An aspartate in a short loop juts from this site on the target, a PqqD family protein from Pseudomonadota, beside strands bearing leucines, valines and a tyrosine. The binder is an antibody Fv. All structures and binding effects described here are computed, and none has been measured.

Target sequence: MTIAWPSATIVAADPNIVFCDLDNERVLLDLTSSRYFALNRVGVHVWETIATPTSVGALQDNIEQRFDVRPEQCRKDLESLLSNLSQFTLISVQHAPAS

Starting design: VH: QVQLVQSGAEVKKPGASVKVSCKAFGYTFTNSLMHWVRQAPGQGLEWVGWIIIENGITRYAQKFQGRVTMTRDTSISTAYMELSRLRSDDTAVYYCARITITSLGMHLSWGQGTMVTVSS VL: DIQMTQSPSSVSASVGDRVTIACQASQYIENALNWYQQRPGKAPQLLIYAADILESGVPSRFSGSGSGTDFTLTINSLQPEDFATYYCQQALTLDATFGGGTKLEIK

Here is the predicted structure of the unmutated complex.
């Protein structure tokens, strides 16, 4: 099932996820499956930012302020990252209710 | 150059314990995960478990739960595997292996192996 | 748990032959498949990772292919130093799951 990522969507990291630095990568580890997810510098920033519940719109703004990225590419990469994290239950997702 | 240097061969009696060491060179030891894999004579590779060096979190293959303990000493860049209540079918070469993770995937770099012989 | 099935368990071949070794995963593992070579009395050494990428220093007569659940290692023009045991390993998870091995013997 495809998750839509409207700017108002709120995401938060699961505070119980184990992580460690392996070589030059930060690795999120699901201890149940032993699946791992290597995060690049932008991904680490996202993970640290969503330790506090944060909207997708605010995340994009935050990334654009810290990194030299084009907004359309930034949004595409962010949505891909969030979809992967959500697929493996590493984040909680709160969608804006229909008005 | 990554190098893993393991302790020497051991001869043990059934019921004893063995502790194999693996000293690491050529990389940042704390930013790694160490596997232990064994190979009985004439047999294939059997995964024993892994340890995350930075935080000491371990995962053991079900077959070894309750008999294996993996530890490390970061001050001397050394990982350890201890196997207790040894049986004759624990006779094997025990390898440590360092994980490498890149954008292209993960793979292992191996120590030279430690022969552990369990006999009456 | 991901199970790895390797075939054949042994093969006899002559120098100059082409040899193909198969590895099958019990579930979809994308391209997360490594091959190791183990010469008698030696530790395994990485040959191929990510299904088809040769490790530095590995001769071009080695090649890997496959994705999903079915993978192959091919050795073209077999050399005397290639008589060894070959293992596949799934790399989708951090647990190091190996195939049973294929012993390549001189005919």
């Amino acid at each position: 099932m495809t998750i839509a990522w409207p700017s108002a969507t709120i995401v938060a990291a699961d505070p119980n996820i184990v992580f460690c630095d392996l070589d030059n990568e930060r690795v999120l580890l699901d201890l149940t499956s032993s699946r791992y997810f290597a995060l690049n510098r932008v991904g680490v920033h996202v993970w640290e930012t969503i330790a506090t519940p944060t909207s997708v719109g605010a995340l994009q703004d935050n990334i654009e302020q810290r990194f030299d990225v084009r907004p359309e590419q930034c949004r595409k990469d962010l949505e891909s990252l969030l979809s992967n994290l959500s697929q493996f239950t590493l984040i909680s997702v709160q969608h804006a209710p229909a008005s | 150059q990554v190098q893993l240097v393991q302790s020497g061969a051991e001869v043990k009696k059934p019921g004893a314990s063995v502790k194999v060491s693996c000293k690491a060179f050529g990389y940042t030891f704390t930013n790694s995960l160490m596997h232990w894999v064994r190979q009985a004579p004439g047999q294939g590779l059997e995964w024993v478990g892994w340890i995350i060096i930075e935080n000491g979190i371990t995962r053991y293959a079900q077959k070894f739960q309750g008999r294996v303990t993996m530890t490390r000493d970061t001050s001397i860049s050394t990982a350890y595997m201890e196997l207790s209540r040894l049986r004759s079918d624990d006779t094997a070469v025990y390898y440590c292996a360092r994980i490498t993770i890149t954008s292209l995937g993960m793979h292992l770099s191996w120590g030279q192996g430690t022969m552990v012989t369990v006999s009456s | 748990d991901i199970q790895m099935t390797q075939s054949p368990s042994s093969v006899s071949a002559s120098v100059g032959d082409r040899v193909t070794i198969a590895c099958q995963a019990s579930q979809y593992i994308e391209n997360a498949l490594n091959w190791y070579q183990q010469r008698p009395g030696k530790a395994p050494q990485l040959l191929i990772y990510a299904a088809d990428i040769l490790e530095s220093g590995v001769p071009s007569r080695f090649s890997g292919s496959g994705s999903g659940t079915d993978f192959t290692l091919t050795i073209n023009s077999l050399q005397p130093e290639d008589f060894a045991t070959y293992y596949c390993q799934q790399a989708l998870t951090l647990d190091a799951t190996f195939g049973g091995g294929t012993k390549l013997e001189i005919k």

Numbering runs sequentially along each chain, without an antibody scheme. At the start, that aspartate, target Asp23, meets heavy-chain Asn31 and Arg98, while light-chain CDR3 lies along target Ser34, Arg35 and Tyr36. Each step edits the best design so far, called the parent.

## Step 1: Heavy-chain CDR3

With heavy-chain I99L/S103A, computed binding goes up. Residue 99 only grazes target Asp23 in either form, and residue 103 has no lasting contact, but heavy-chain Ile101 gains a backbone hydrogen bond to Asp23. The edits may act indirectly by adjusting the loop, and both are carried forward.

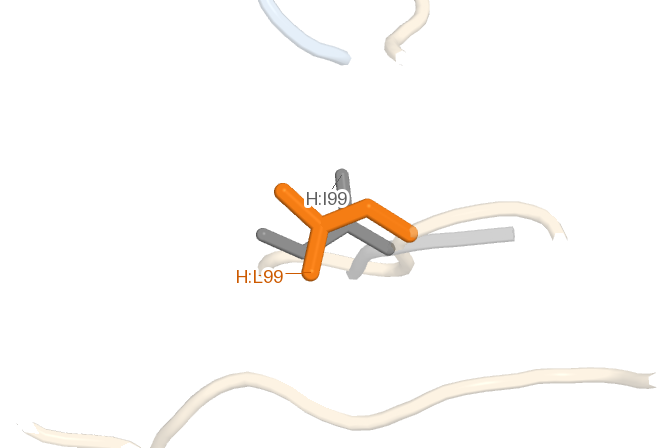
Heavy-chain I99L, with the old side chain gray and the new one orange; target residues, blue in close-ups, are too distant to appear here. The close-ups each come from a single predicted structure, whose polar contacts are dashed; the description keeps to bonds found in a majority of the models.

## Step 2: Polar replacements in both chains

Heavy-chain W50H/R98N with light-chain L92Q/T93D is predicted to bind far worse. No reliable pose emerges, so only the old contacts offer clues. In the parent, Trp50 rests on target Leu29, Arg98 pairs with target Asp23, and both light-chain residues lie against target Arg35. Disturbing packing and charge pairing together may be too much. The parent stays.

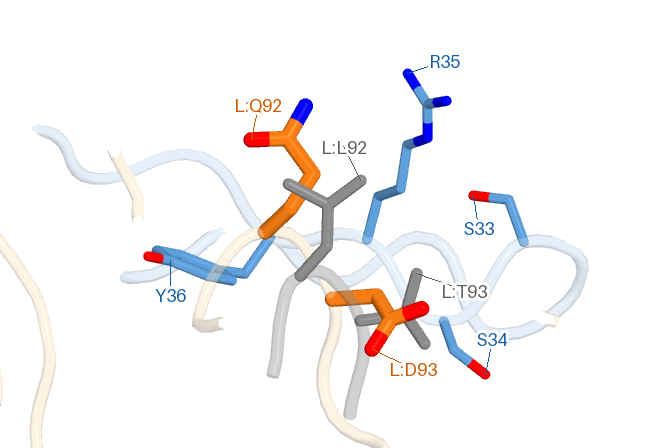
Light-chain L92Q/T93D beside target Ser33, Ser34, Arg35 and Tyr36.

## Step 3: Across the heavy-chain loops

The modelled interaction gets weaker with heavy-chain N31D/I52V/R59S/M106G. Asp31 keeps its backbone bond but brings negative charge near target Asp21. Ser59 loses arginine's hydrogen bonds to target Leu31 and Ser34, and Gly106 trades packing against target Tyr36 for a backbone bond. Val52 still touches target Cys20, while heavy-chain Trp50 and light-chain Leu94 come off target Leu29. Repulsion and lost contact could both contribute, and the edits are dropped.

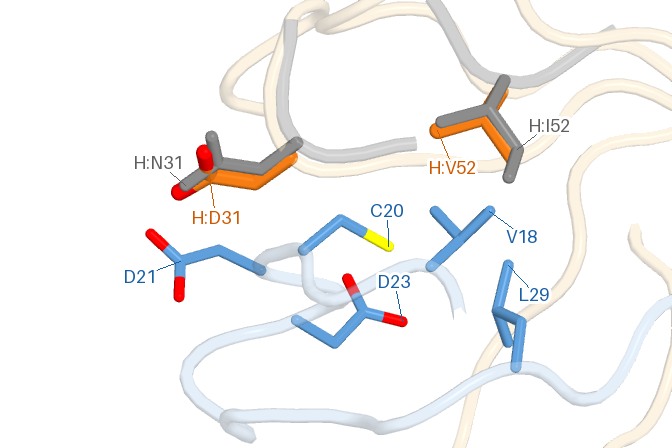
Heavy-chain N31D/I52V with target Val18, Cys20, Asp21, Asp23 and Leu29.

## Step 4: Light-chain acids

Light-chain E30R/D95H is predicted to diminish binding sharply. The variant cannot be placed with confidence and is set aside. The parent's Glu30 sits at the edge of target Arg35, so an arginine there might be repelled, while His95 replaces a hydrogen-bond partner of target Ser34. The two effects cannot be separated.

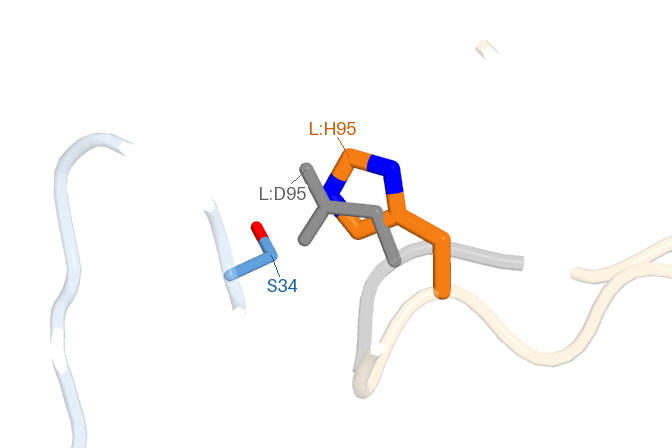
Light-chain D95H next to target Ser34.

## Step 5: Both CDR3 loops

Heavy-chain R98V with light-chain L94N is expected to be a much weaker binder, and its pose is uncertain. Valine cannot form the salt bridge to target Asp23, and asparagine puts a polar amide where leucine covers target Leu29 and Tyr36. Either change could be costly, and neither is kept.

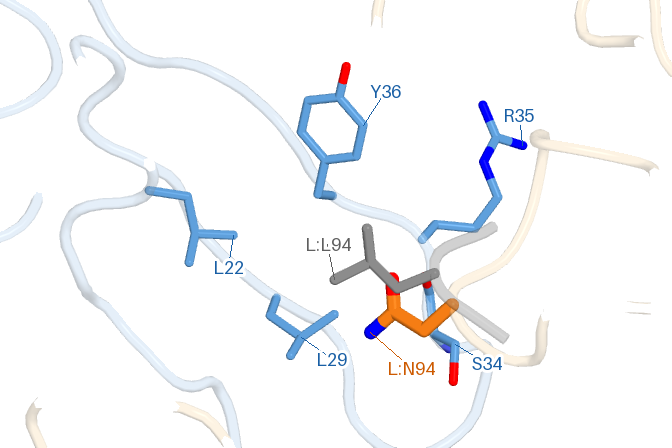
Light-chain L94N, laid onto the parent's pose, among target Leu22, Leu29, Ser34, Arg35 and Tyr36.

## Step 6: Phenylalanines and branched residues

Computed binding goes down with heavy-chain L33F/I57F/R98T and light-chain L92V. Phe33 reaches target Cys20, Phe57 keeps target Val18 but loses Leu31, and Val92 stays against target Arg35. Target Asp23 loses its salt bridge and its backbone bonds with heavy-chain Asn31 and Ile101. Release of that loop probably outweighs the added packing, so the parent stands.

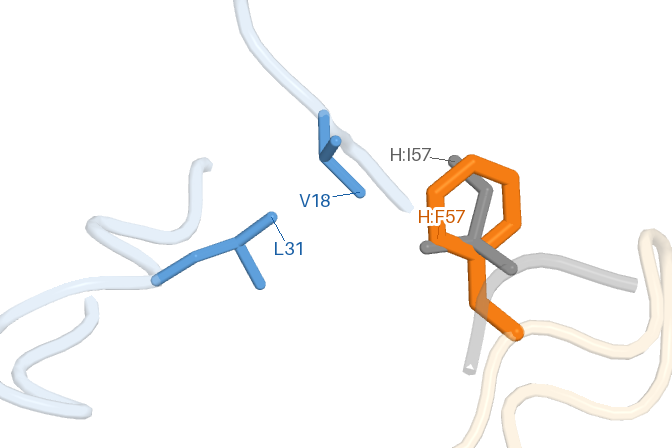
Heavy-chain I57F with target Val18 and Leu31.

## Step 7: One acid added, one removed

Heavy-chain I57E with light-chain D95N is predicted to bind worse. Asn95 preserves the hydrogen bond to target Ser34, whereas Glu57 holds target Leu31 but leaves Val18. A carboxylate seems a poor match for that nonpolar pair, though heavy-chain Ile52 and Arg59 also change their packing. Both edits are discarded.

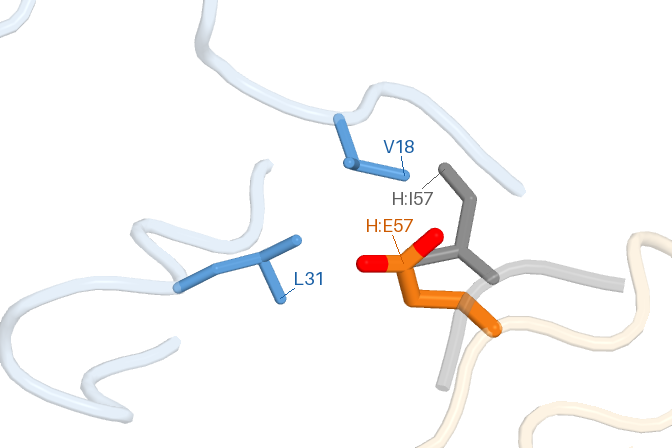
Heavy-chain I57E near target Val18 and Leu31.

## Step 8: Larger side chains in both chains

With heavy-chain E54Y and light-chain T93R, the modelled interaction gets weaker. Tyr54 removes a like charge near target Asp21, shifts its hydrogen bond to the backbone of target Phe19 and touches Cys20. Arg93 bonds to the backbone of target Ser33 but leaves Arg35, perhaps through repulsion. Heavy-chain Arg59 and Ile101 also lose packing against target Ser34 and Tyr36, respectively, which may outweigh the gains. The parent is retained.

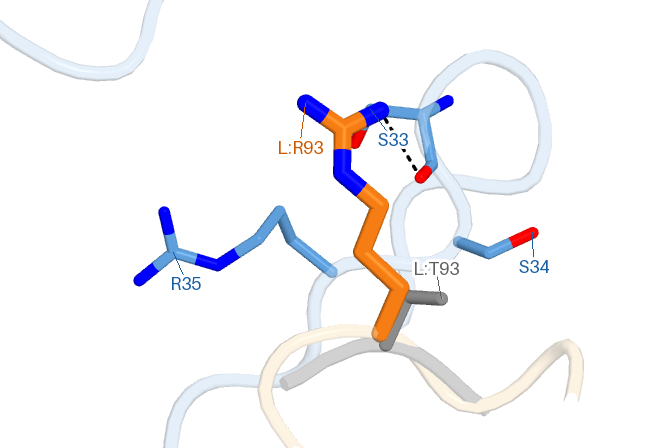
Light-chain T93R alongside target Ser33, Ser34 and Arg35.

## Step 9: A pair of aromatics

Heavy-chain L33F with light-chain D95Y is predicted to bind far worse. Tyr95 still bonds to target Ser34, and Phe33 presses against target Cys20 and Leu29. Yet target Asp23 loses its links to heavy-chain Asn31 and Arg98, neither of which is edited. The resemblance to step 6 suggests that a ring at position 33 disturbs the hold on this loop. The pair is dropped.

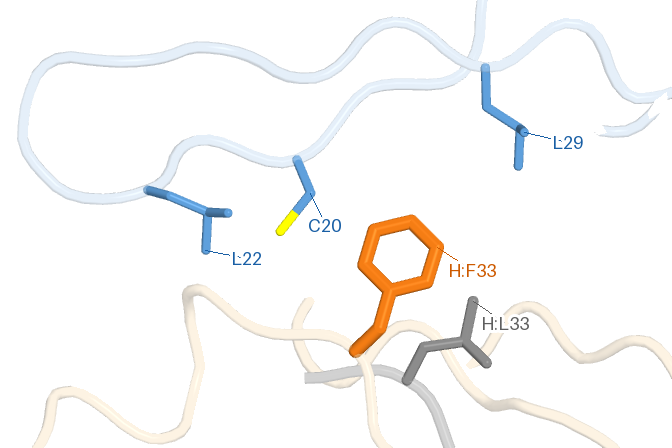
Heavy-chain L33F among target Cys20, Leu22 and Leu29.

## Step 10: Light-chain position 92

Light-chain L92N leaves computed binding about the same. Leucine lies against target Arg35 and asparagine only brushes it, so this packing appears to contribute little. The parent keeps its leucine.

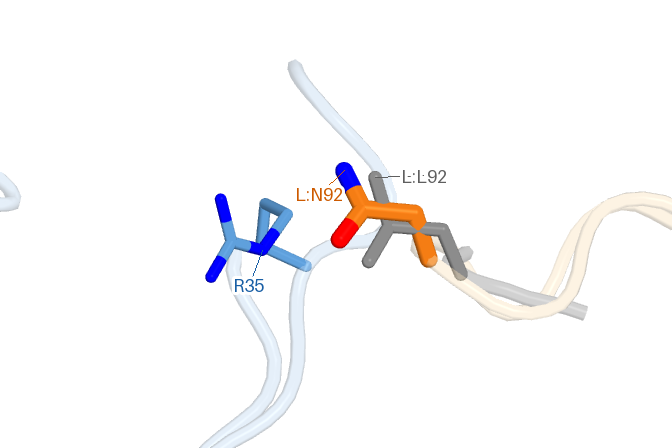
Light-chain L92N beside target Arg35.

## Step 11: Bulky residues and a proline

Computed binding goes down steeply with heavy-chain I52Y/L99W and light-chain L92R/D95P. Without a dependable pose, the cause stays open. Tyr52 may crowd target Cys20, Arg92 may repel target Arg35, and Pro95 restricts the backbone while removing a side chain that bonds to target Ser34. None is carried forward.

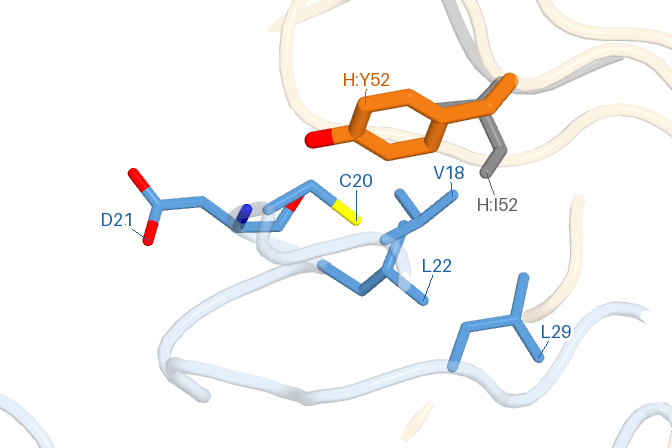
Heavy-chain I52Y, laid onto the parent's pose, with target Val18, Cys20, Asp21, Leu22 and Leu29.

## Step 12: Tyrosine at heavy-chain 98

Heavy-chain R98Y is predicted to bind about as well as the parent. A hydrogen bond replaces the salt bridge to target Asp23, which suggests that a neutral donor with enough reach can stand in for arginine. The edit is not adopted.

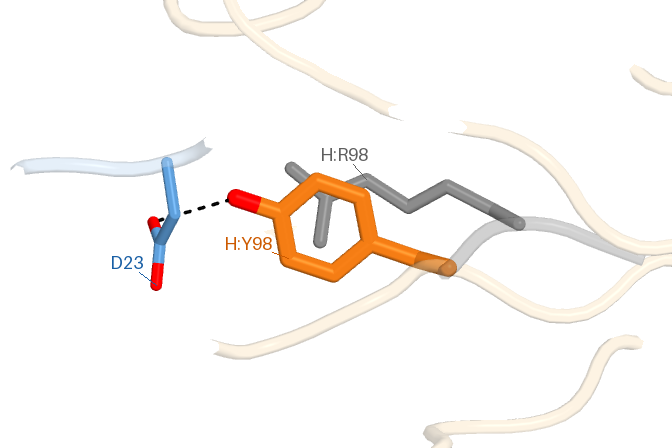
Heavy-chain R98Y with target Asp23.

## Step 13: Lysine at heavy-chain 52

Heavy-chain I52K is expected to be a far weaker binder, and no trustworthy pose is found. The parent's isoleucine sits against target Cys20, near Val18 and Leu29. Burying a charge in these nonpolar surroundings is the likely cost, and here a single edit is responsible. Isoleucine stays.

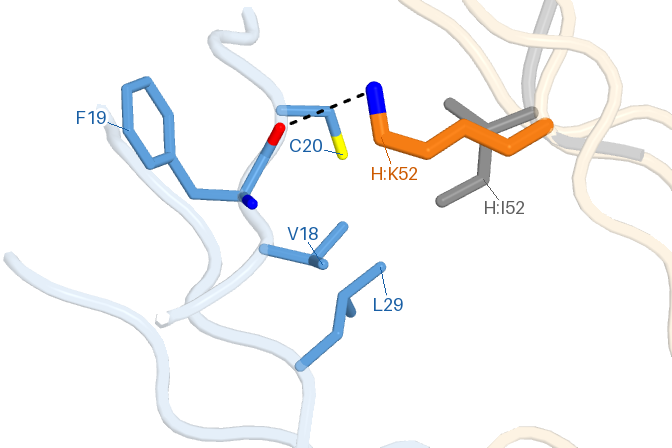
Heavy-chain I52K near target Val18, Phe19, Cys20 and Leu29.

## Step 14: Leucine at light-chain 95

The modelled interaction is essentially unchanged by light-chain D95L. Leucine leans on target Ser34 in place of the hydrogen bond, while heavy-chain Arg59 and light-chain Leu94 lose some packing. The aspartate's bond thus looks dispensable, and its loss alone is unlikely to explain steps 4 and 11. The parent remains.

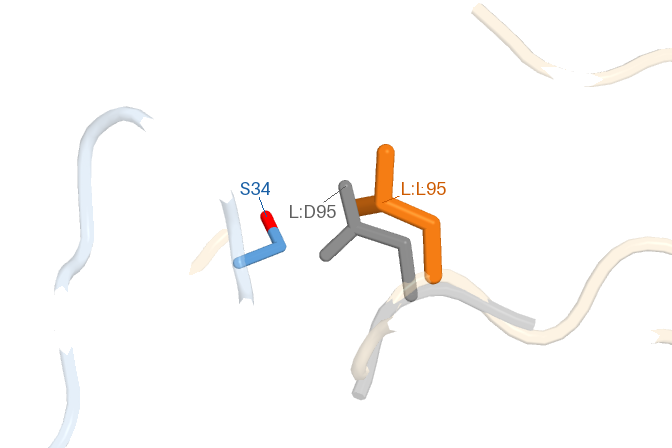
Light-chain D95L next to target Ser34.

## Step 15: Lysine at heavy-chain 98

Heavy-chain R98K is predicted to boost binding. Both residues form a salt bridge with target Asp23, so the contacts do not explain the gain. Lysine's compact charged tip may simply fit the space better. This variant becomes the parent.

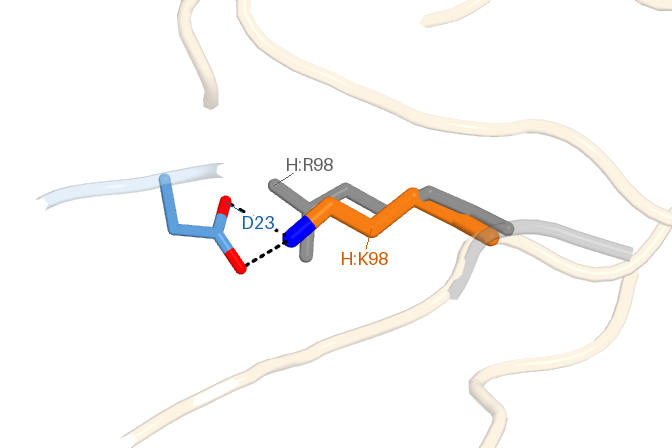
Heavy-chain R98K with target Asp23.

## Step 16: Tryptophan and isoleucine

With heavy-chain L33W and light-chain D95I, the modelled interaction gets much weaker. Trp33 spreads over target Cys20, Leu22 and Leu29 and bonds to the backbone of Asp21. However, heavy-chain Ile57 leaves target Leu31, and heavy-chain Ile101 loses packing against target Asp23 and Glu25. Ile95 touches target Ser34 much as the tolerated leucine does, so suspicion falls on the tryptophan's bulk, although it is not tested alone. The edits are rejected.

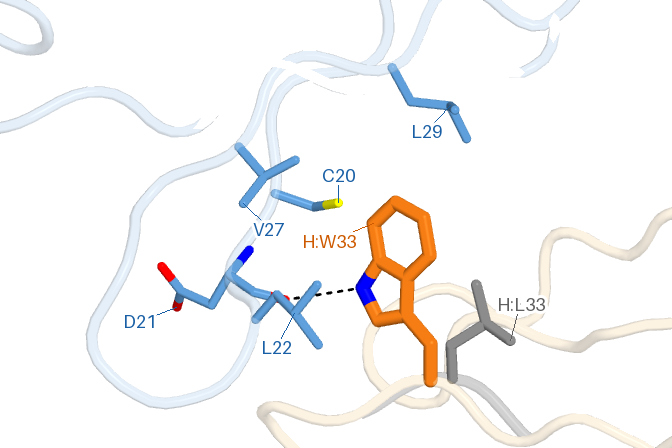
Heavy-chain L33W among target Cys20, Asp21, Leu22, Val27 and Leu29.

## Step 17: Lysine and aliphatic swaps

Computed binding goes up with heavy-chain N31K/L33A/I52L/I101L. Lys31 keeps the backbone bond to target Asp23 and rests against Asp21, where its positive charge may help. Ala33 and Leu52, like the residues they replace in this parent, only skim the target. Leu101 stops packing against target Asp23 but keeps the backbone bond to it, and still covers Leu22, Glu25 and Tyr36. Light-chain Ala91 gains a backbone bond to target Tyr36. No single edit can take the credit, and all are kept.

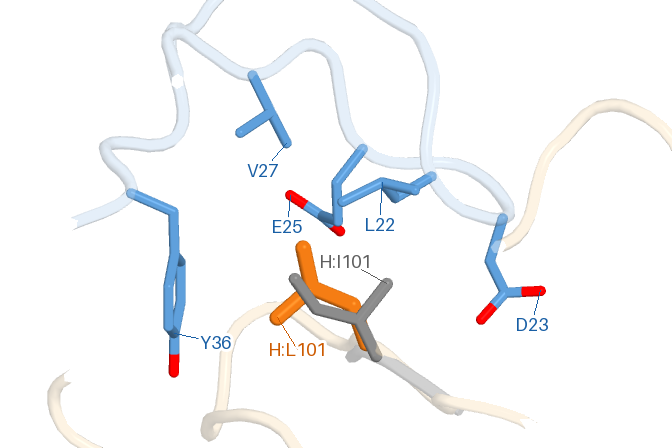
Heavy-chain I101L with target Leu22, Asp23, Glu25, Val27 and Tyr36.

## The resulting design

The best design comes from step 17 and is predicted to bind far better than the start, with a confidently modelled interface. It carries heavy-chain N31K/L33A/I52L/R98K/I99L/I101L/S103A and an unchanged light chain.

Final design: VH: QVQLVQSGAEVKKPGASVKVSCKAFGYTFTKSAMHWVRQAPGQGLEWVGWILIENGITRYAQKFQGRVTMTRDTSISTAYMELSRLRSDDTAVYYCAKLTLTALGMHLSWGQGTMVTVSS VL: DIQMTQSPSSVSASVGDRVTIACQASQYIENALNWYQQRPGKAPQLLIYAADILESGVPSRFSGSGSGTDFTLTINSLQPEDFATYYCQQALTLDATFGGGTKLEIK

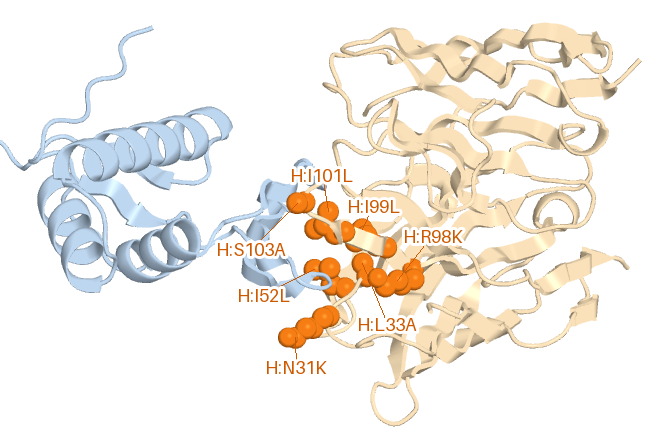
The whole final complex, with the target pale blue, the binder pale orange and side chains that differ from the start as orange spheres.

## What this target wants

The predictions favor a firm hold on the loop around target Asp23, through backbone bonds from heavy-chain 31 and 101 and a long hydrogen-bond donor at heavy-chain 98. Lysine does best there, with arginine and tyrosine about level. Shorter residues appear only in combinations predicted to bind worse. Beside target Asp21, lysine at heavy-chain 31 looks preferable to aspartate, though neither is tested alone.

Over the target's strands, the favored design uses nonpolar side chains. Heavy-chain Trp50 and light-chain Leu94 cover target Leu29, heavy-chain Ile57 spans target Val18 and the adjoining Leu31, and heavy-chain Leu99, Leu101 and Met106 together cover target Leu22 and Tyr36. Hydrogen bonds from heavy-chain Arg59 and the backbones of light-chain Ala91 and Leu94 secure the stretch around target Ser34 and Tyr36, and light-chain Glu30 pairs with target Arg35. Light-chain 92 and 95 each tolerate a change of polarity.

The clearest warning is against lysine at heavy-chain 52, where the predictions favor an aliphatic residue. Combined edits also argue against aromatics at heavy-chain 33, an acid at heavy-chain 57 and arginines near target Arg35. Added contacts here often come at the expense of existing ones, so the predictions favor modest side chains that leave the hold on target Asp23 intact.